# Designing a minibinder against an ArsR family regulator

The target is a DNA-binding transcriptional regulator of the ArsR family from Paenochrobactrum.

Target sequence: MTENDIFKALADPTRRAVFEKLATGHMNASSLREGMGISQPAMSQHLAVLRGAGLIREEKAGRYVNYEVNPDGLAFIAQWLNQYRAYWPKRIDDLKLLLKDMDQ

Starting binder sequence: SSEEGKEIAEKLLAFIDLVKHPENLIKNLSILIENKDLIKEFMPGEKSLEIIKKRYSKEEIEKIIEAMEQ

Modelled complex:
């Protein structure tokens, strides 16, 4: 999975809503569609894009397929955000010096 | 130091909060996706500081520092 794949997959508001619903618990496609007003083919396509980006995964439960949030996808986003935190102390110092210059 | 600067500062503060609290990530995906480029303001560099000086008021910069320190 890549940064570009993840951000492209989540650029669609409907796909974000699908992903958010799965965060409450695993469920099948029929349950996901409840209240969303989208067709079964459209939901299938959204799930394929999210799965292809590594954001969700399938879990077989007999003849049923459940979907769930993929922890590896969440970890990737969290690591992407965290790489910038390493620069925060230096950036804070820079901003404090900038403020001092603006006082004059 | 315009109304545009205030709106951008509010978005940056929301993004900073998301970075600090990744447990809120899923419920705030729109903040992440729509503002992903603002995270570059955490990167060191004189060019970005010049942009920050032009974009934000002193008060807004103070709020940004406070948010980053918590």
């Amino acid at each position: 999975m890549t940064e570009n794949d993840i951000f492209k997959a989540l650029a669609d508001p409907t796909r974000r809503a699908v992903f958010e619903k799965l965060a409450t618990g695993h469920m099948n496609a029929s349950s996901l569609r409840e209240g969303m007003g989208i067709s079964q083919p459209a939901m299938s396509q959204h799930l394929a894009v999210l799965r292809g980006a590594g954001l969700i995964r399938e879990e077989k439960a007999g003849r049923y397929v459940n979907y769930e949030v993929n922890p590896d996808g969440l970890a990737f986003i969290a690591q992407w955000l965290n790489q910038y935190r390493a620069y925060w102390p230096k950036r804070i110092d820079d901003l404090k010096l900038l403020l001092k210059d603006m006082d004059q | 130091s315009s109304e545009e600067g205030k709106e951008i500062a509010e978005k940056l503060l929301a993004f900073i909060d998301l970075v600090k609290h990744p447990e809120n990530l899923i419920k705030n995906l729109s903040i992440l996706i729509e503002n992903k480029d603002l995270i570059k303001e955490f990167m060191p560099g004189e060019k970005s500081l010049e942009i920050i000086k032009k974009r934000y008021s002193k008060e807004e910069i103070e709020k940004i520092i406070e948010a980053m320190e918590q």

All structures and mutation effects here come from computer predictions, not from measurements.

## The patch around target Trp80, Tyr84 and Trp88

Round 1. With the starting binder as the reference, what do I39L and I52K do?

Prediction: The pair is harmless but brings no gain. Binder Leu39 keeps the isoleucine's contacts with target Trp80 and Tyr84 and gives up Leu81. Binder Lys52 loses the packing against target Leu95 and brings a positive charge close to Arg91. That looks unfavorable, though a new contact between binder Ile61 and target Leu98 may compensate.

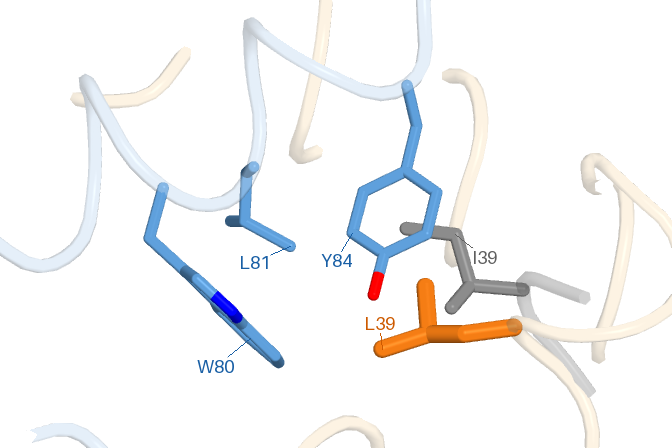
I39L beside target Trp80, Leu81 and Tyr84, with the old side chain in gray, the new one in orange and target residues in blue. Throughout, dashed lines are the polar contacts of just the one model drawn; only those that persist from model to model count as bonds in the text.

Round 2. How does the binder respond to P44M and S48V?

Prediction: The modelled interaction stays about as strong, and the reference stands. Binder Met44 touches target Tyr84 as well as Tyr87, the proline's only partner. Binder Val48 has no hydroxyl, so nonpolar packing replaces the serine's hydrogen bond to target Arg91. A gain and a loss may be cancelling.

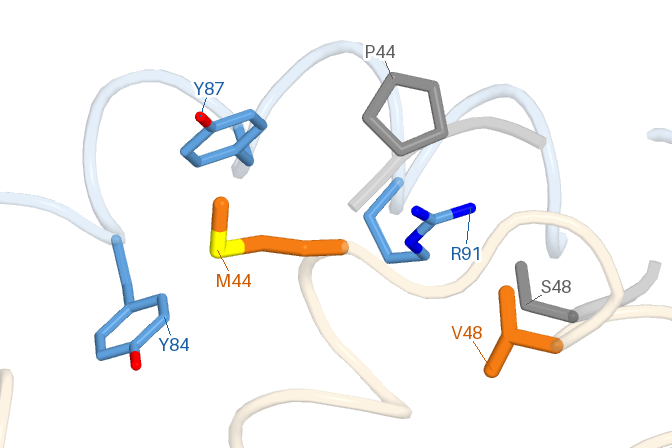
P44M and S48V near target Tyr84, Tyr87 and Arg91, with the old binder overlaid on the new pose.

Round 3. What follows from two new glutamates, V19E and P44E?

Prediction: Binding is expected to weaken, so neither is kept. Binder Val19 lies against target Arg85 and Trp88, whereas Glu19 retains only Arg85. Binder Glu44 makes a backbone hydrogen bond to target Arg91 but leaves Tyr87. Both sites trade contact with an aromatic ring for a charged group, a plausible source of the decline.

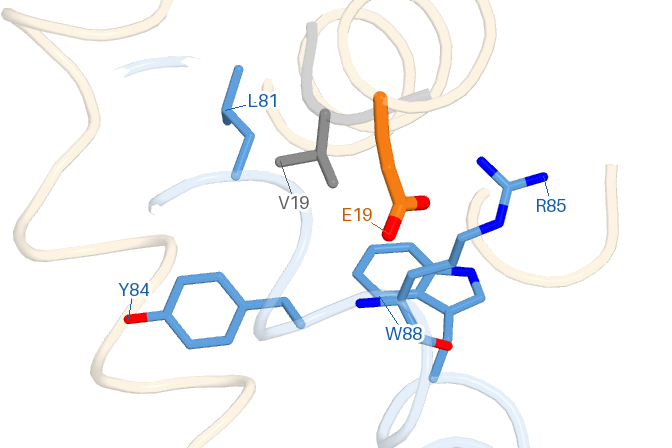
V19E among target Leu81, Tyr84, Arg85 and Trp88.

Round 4. What is the effect of L32A with F42A?

Prediction: This variant is far inferior by the score and is dropped. Binder Leu32 nestles among target Phe7, Trp80 and Leu81, while Ala32 only grazes Trp80. Binder Phe42 rests on target Trp88, while Ala42 has no consistent partner. The loss of buried hydrophobic surface probably explains the fall, though each mutation's share is unknown.

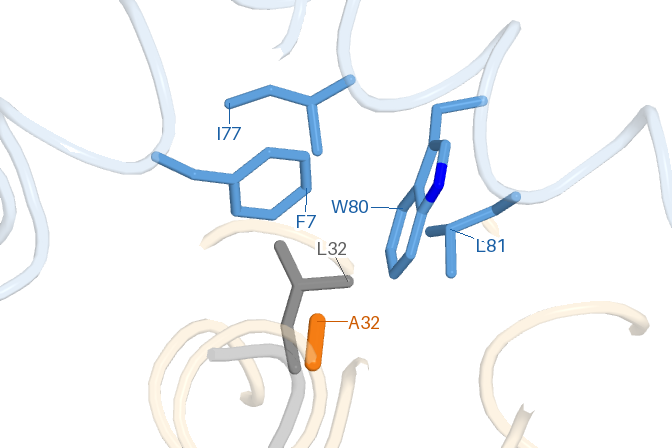
L32A facing target Phe7, Ile77, Trp80 and Leu81.

Round 5. How do I39F and L49I compare with the reference?

Prediction: They come out about level and are not adopted. Binder Phe39 makes a backbone hydrogen bond to target Tyr84 in place of the isoleucine's packing with Trp80, Leu81 and Tyr84. In the binder's third helix, Ile49 meets target Arg91 and Asp94 just as leucine does, as one might expect of an isomer.

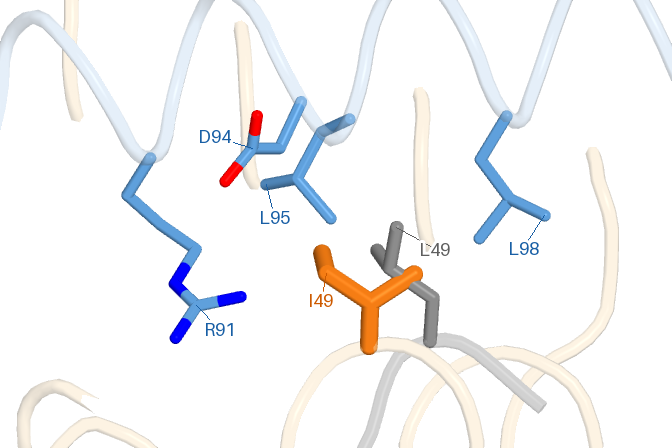
L49I alongside target Arg91, Asp94, Leu95 and Leu98.

Round 6. What happens with K20Q and E41K?

Prediction: The modelled interaction gets weaker, and the reference holds. Binder Lys20 leans on target Trp88, but the shorter Gln20 only brushes that ring and Arg85. Binder Lys41 loses the glutamate's backbone hydrogen bond to target Arg91. Reduced packing could be responsible, as could the charge reversal near an arginine.

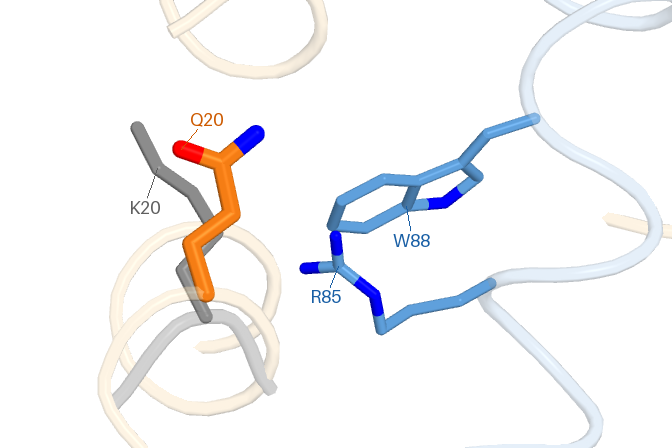
K20Q next to target Arg85 and Trp88.

## The helical stretch from target Tyr84 to Asp103

Round 7. How do I65L and M68I, both in the binder's fourth helix, fare?

Prediction: The variant is expected to be a much weaker binder and is set aside. Binder Leu65 keeps target Leu95, Lys96 and Leu99 and adds Ile92. Binder Ile68 keeps target Trp88 and Ile92 but loses Arg91. These modest shifts hardly explain so large a drop, although a branched isoleucine may fit poorly where a flexible methionine lies.

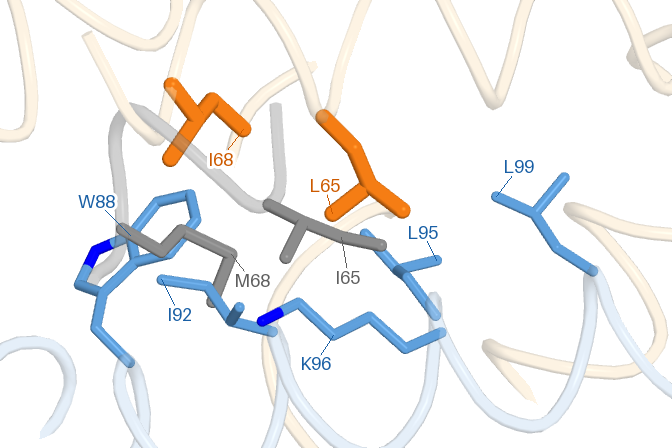
I65L and M68I against target Trp88, Ile92, Leu95, Lys96 and Leu99, with the old binder overlaid on the new pose.

Round 8. What comes of D17E and P44F?

Prediction: The pair is predicted to strengthen binding, and both mutations enter the reference. Binder position 17 has no lasting target contact with either side chain. Binder Phe44 packs against target Tyr84 and Tyr87, and nearby binder Phe42 shifts from target Trp88 to Arg91 and Leu95. Methionine reaches the same tyrosines in round 2 without a net gain, so an aromatic ring may suit them better, though neither round isolates position 44.

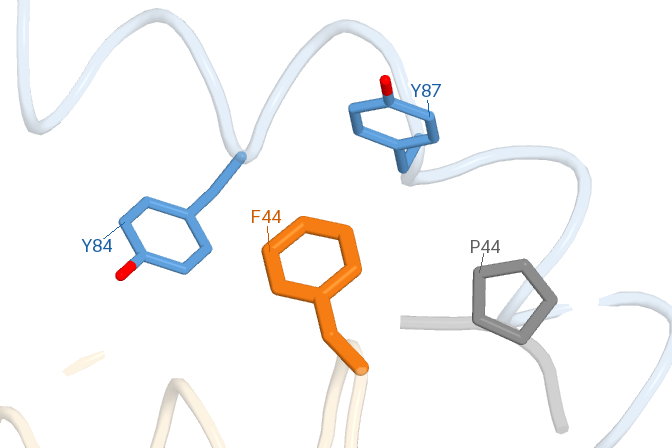
P44F with target Tyr84 and Tyr87, the old binder superimposed on the new pose.

Round 9. What do the aromatic mutations K36Y and I61F bring?

Prediction: Together they are harmful in the model and are left out. Binder Tyr36 keeps target Phe7 and Trp80 and adds a hydrogen bond to Glu3. Binder Phe61 adds target Leu98 to Leu95, Leu99 and Met102. Elsewhere, binder Phe15 swaps target Trp80 and Leu81 for Tyr84 and Trp88, and binder Leu32 loses target Phe7. The bulky rings may gain their contacts at the expense of the wider fit.

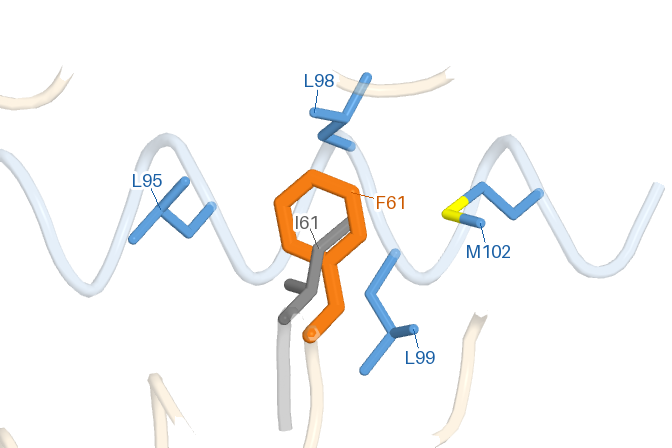
I61F among target Leu95, Leu98, Leu99 and Met102.

Round 10. Where do M43V and K58P leave the design?

Prediction: It is inferior by the score, so the reference is unchanged. Binder Val43 holds target Tyr84, Tyr87 and the backbone hydrogen bond to Arg91, but lacks methionine's packing against Trp88 and Arg91. Binder Pro58 retains target Met102 while losing Leu99 and the salt bridge to Asp103. Both replacements seem too short, and proline also lacks the charge.

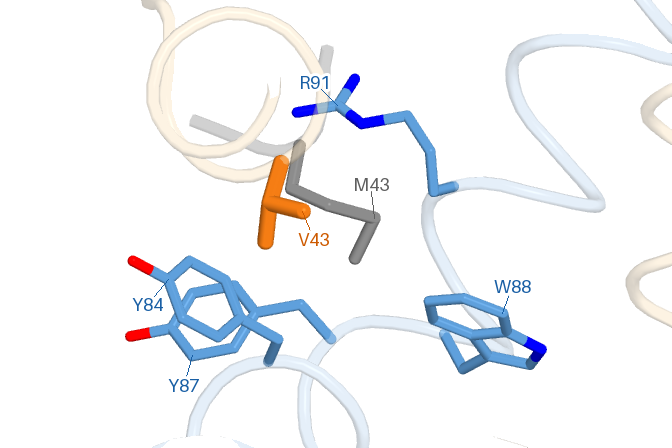
M43V beside target Tyr84, Tyr87, Trp88 and Arg91.

## The target's N-terminal helices and aromatic patch

Round 11. What results from L32I and S48I?

Prediction: Computed binding hardly changes, and neither is carried forward. Binder Ile32 keeps target Trp80 but not Phe7 or Leu81, and binder Ile48 only skims target Arg91. Alongside rounds 2 and 4, this suggests that the Ser48 hydrogen bond is dispensable and that position 32 tolerates a new shape if its hydrophobic bulk remains.

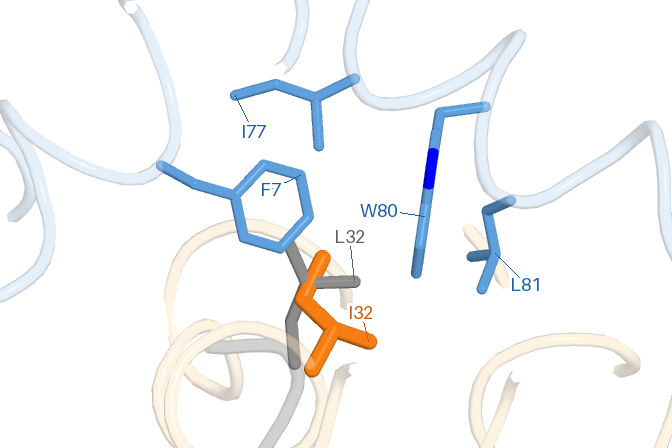
L32I near target Phe7, Ile77, Trp80 and Leu81.

Round 12. How does the design do with I26F and I33G?

Prediction: The modelled interaction gets much weaker, and the pair is discarded. In a binder loop, Phe26 exchanges target Leu74 for Phe19 while keeping Glu20 and Ala23. Binder Ile33 covers target Phe7 and Leu10, which Gly33 scarcely reaches. Glycine both removes packing and tends to destabilize helices, making it a likely culprit, but the phenylalanine may contribute.

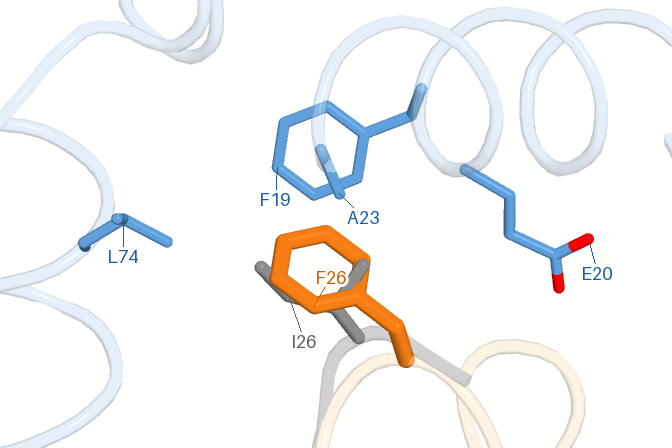
I26F by target Phe19, Glu20, Ala23 and Leu74.

Round 13. What is the outcome of E34A with M43K?

Prediction: The pair is expected to weaken binding greatly and is rejected. The variant cannot be placed reliably on the target, so its contacts are unknown. In the reference, binder Glu34 forms a salt bridge with target Arg16, which alanine cannot make. Binder Met43 sits among target Tyr84, Tyr87, Trp88 and Arg91, where lysine would presumably bury a charge near another positive group.

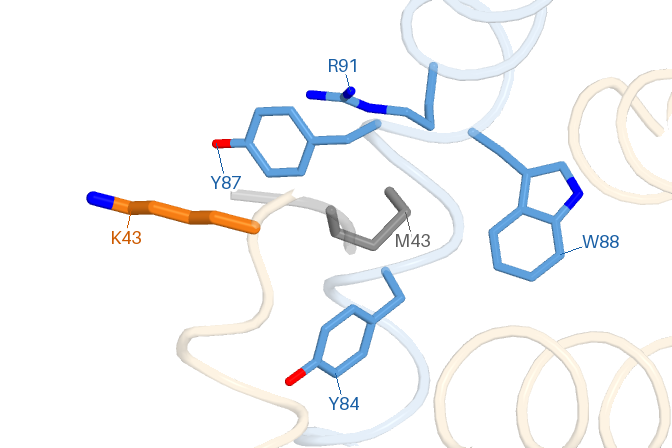
M43K with target Tyr84, Tyr87, Trp88 and Arg91, the variant overlaid on the earlier design's pose.

Round 14. What does I39F do when paired with K47N?

Prediction: This design is superior by the score and becomes the reference. Binder Ile39 touches only target Tyr84 in the outgoing reference, and Phe39 adds Trp88. Binder loop position 47 has no stable target contact before or after. Since I39F brings no net gain in round 5, the difference may lie in its partner mutation or in the round 8 changes, which move binder Phe42 off target Trp88.

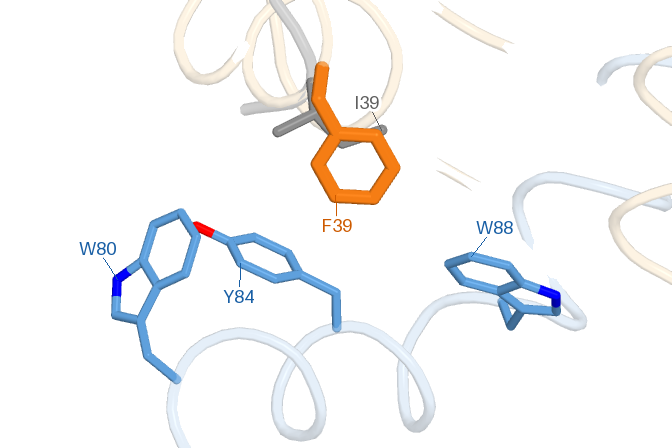
I39F facing target Trp80, Tyr84 and Trp88.

Round 15. How do I26P and N35S affect the binder?

Prediction: It is expected to be a stronger binder, and the reference takes on both mutations. Binder Pro26 rests on target Phe19 and Ala23, giving up Glu20 and Leu74, while binder position 35 still has no regular partner. Farther off, binder Leu18 reaches target Leu81, binder Leu32 regains target Trp80, and binder Lys53 forms a salt bridge with target Asp101. Proline may fix the loop in a favorable shape, though its effect cannot be separated from the serine's.

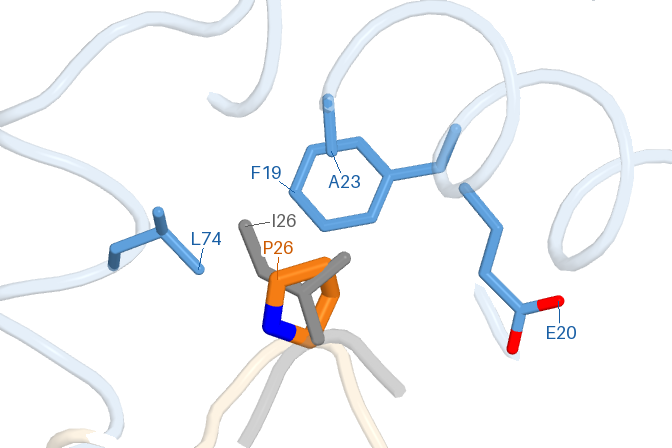
I26P alongside target Phe19, Glu20, Ala23 and Leu74.

## The surface from target Leu74 to Lys96

Round 16. What follows from K40R and M68E?

Prediction: The combination is predicted to be very harmful and is not kept. Binder Arg40 gains packing and a hydrogen bond with target Tyr84, which the lysine hardly meets. Binder Glu68, however, retains only target Ile92, losing methionine's packing with Trp88 and Arg91 and its backbone hydrogen bond to Trp88. A carboxylate probably suits this largely nonpolar site poorly. Round 7 also points to binder Met68, although both rounds include a second mutation.

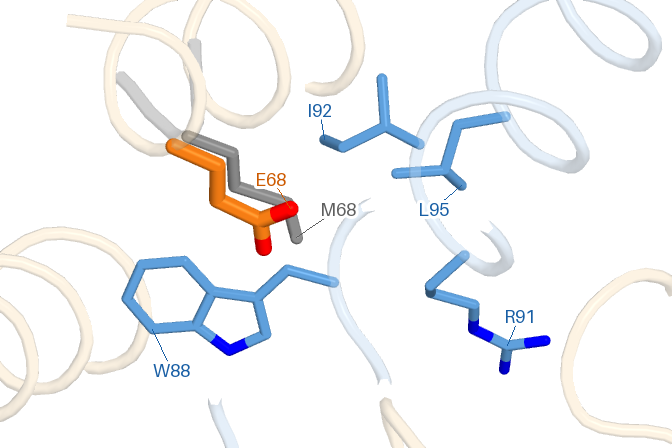
M68E among target Trp88, Arg91, Ile92 and Leu95.

Round 17. How does the pair L25F and F42G perform?

Prediction: Modelled binding weakens sharply, and the reference stays. Binder Phe25 adds target Phe19 and Leu74 to the leucine's contact with Ile77. Binder Gly42 loses target Arg91 and Leu95, and its neighbor Met43 comes away from target Tyr84 and Tyr87. As in round 4, a large decline accompanies removal of the Phe42 ring, suggesting that it supports this part of the interface.

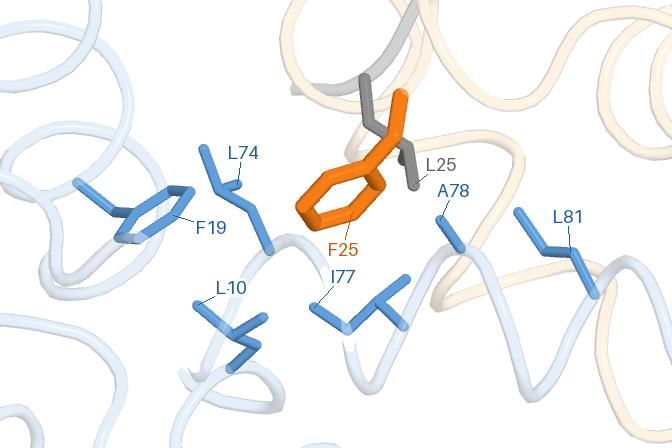
L25F surrounded by target Leu10, Phe19, Leu74, Ile77, Ala78 and Leu81.

Round 18. What happens when V19E is combined with E69Y?

Prediction: The variant is inferior by the score and is passed over. Binder Glu19 keeps target Arg85 and Trp88, swaps Tyr84 for Leu81 and hydrogen-bonds to the Arg85 backbone. Binder Tyr69 still touches target Ile92, but packing and a hydrogen bond replace the salt bridge to Lys96. The cost may come from that lost charge pair or, in keeping with round 3, from putting glutamate in a hydrophobic spot.

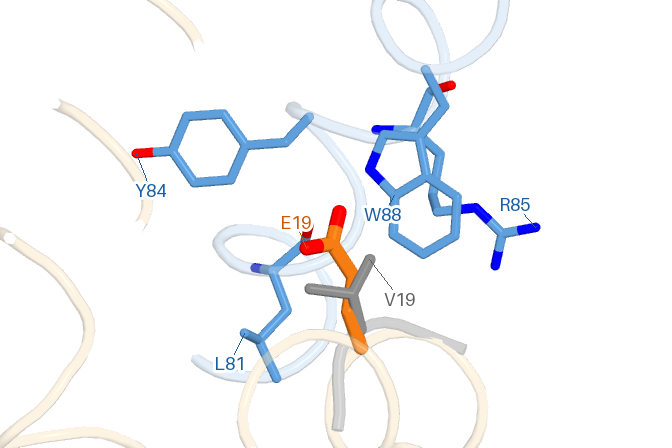
V19E next to target Leu81, Tyr84, Arg85 and Trp88.

## The whole interface

The best design is the round 15 reference, which carries D17E, I26P, N35S, I39F, P44F and K47N. It is predicted to bind far more strongly than the starting binder, and its interface is modelled with confidence.

Final binder sequence: SSEEGKEIAEKLLAFIELVKHPENLPKNLSILIESKDLFKEFMFGENSLEIIKKRYSKEEIEKIIEAMEQ

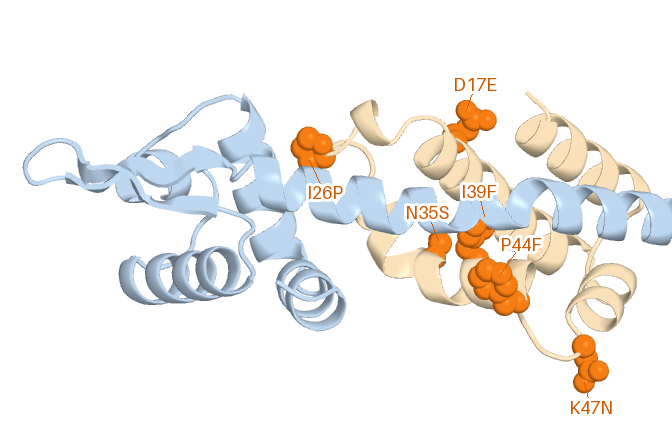
The final complex, with the target in pale blue, the binder in pale orange and side chains that differ from the start as orange spheres.

The predictions favor a long hydrophobic binder face, though paired mutations make each assignment tentative. At its center, binder Phe39, Met43 and Phe44 engage the aromatic cluster of target Tyr84, Tyr87 and Trp88. Binder Phe42 covers target Arg91 and Leu95, and a flexible binder Met68 spans target Trp88, Arg91 and Ile92. Bulky aliphatic side chains suit binder positions 32 and 33 near target Phe7, with valine at binder position 19 and proline at 26. The favored designs also keep salt bridges from binder Glu34, Lys58 and Glu69 to target Arg16, Asp103 and Lys96, respectively.

The predictions disfavor charges at binder positions 19, 43 and 68, branched replacements for the methionines at 43 and 68, and alanine or glycine in place of Leu32, Ile33 or Phe42. Extra bulk is no guarantee either: aromatic rings at binder positions 36 and 61 together touch more of the target, yet weaken modelled binding.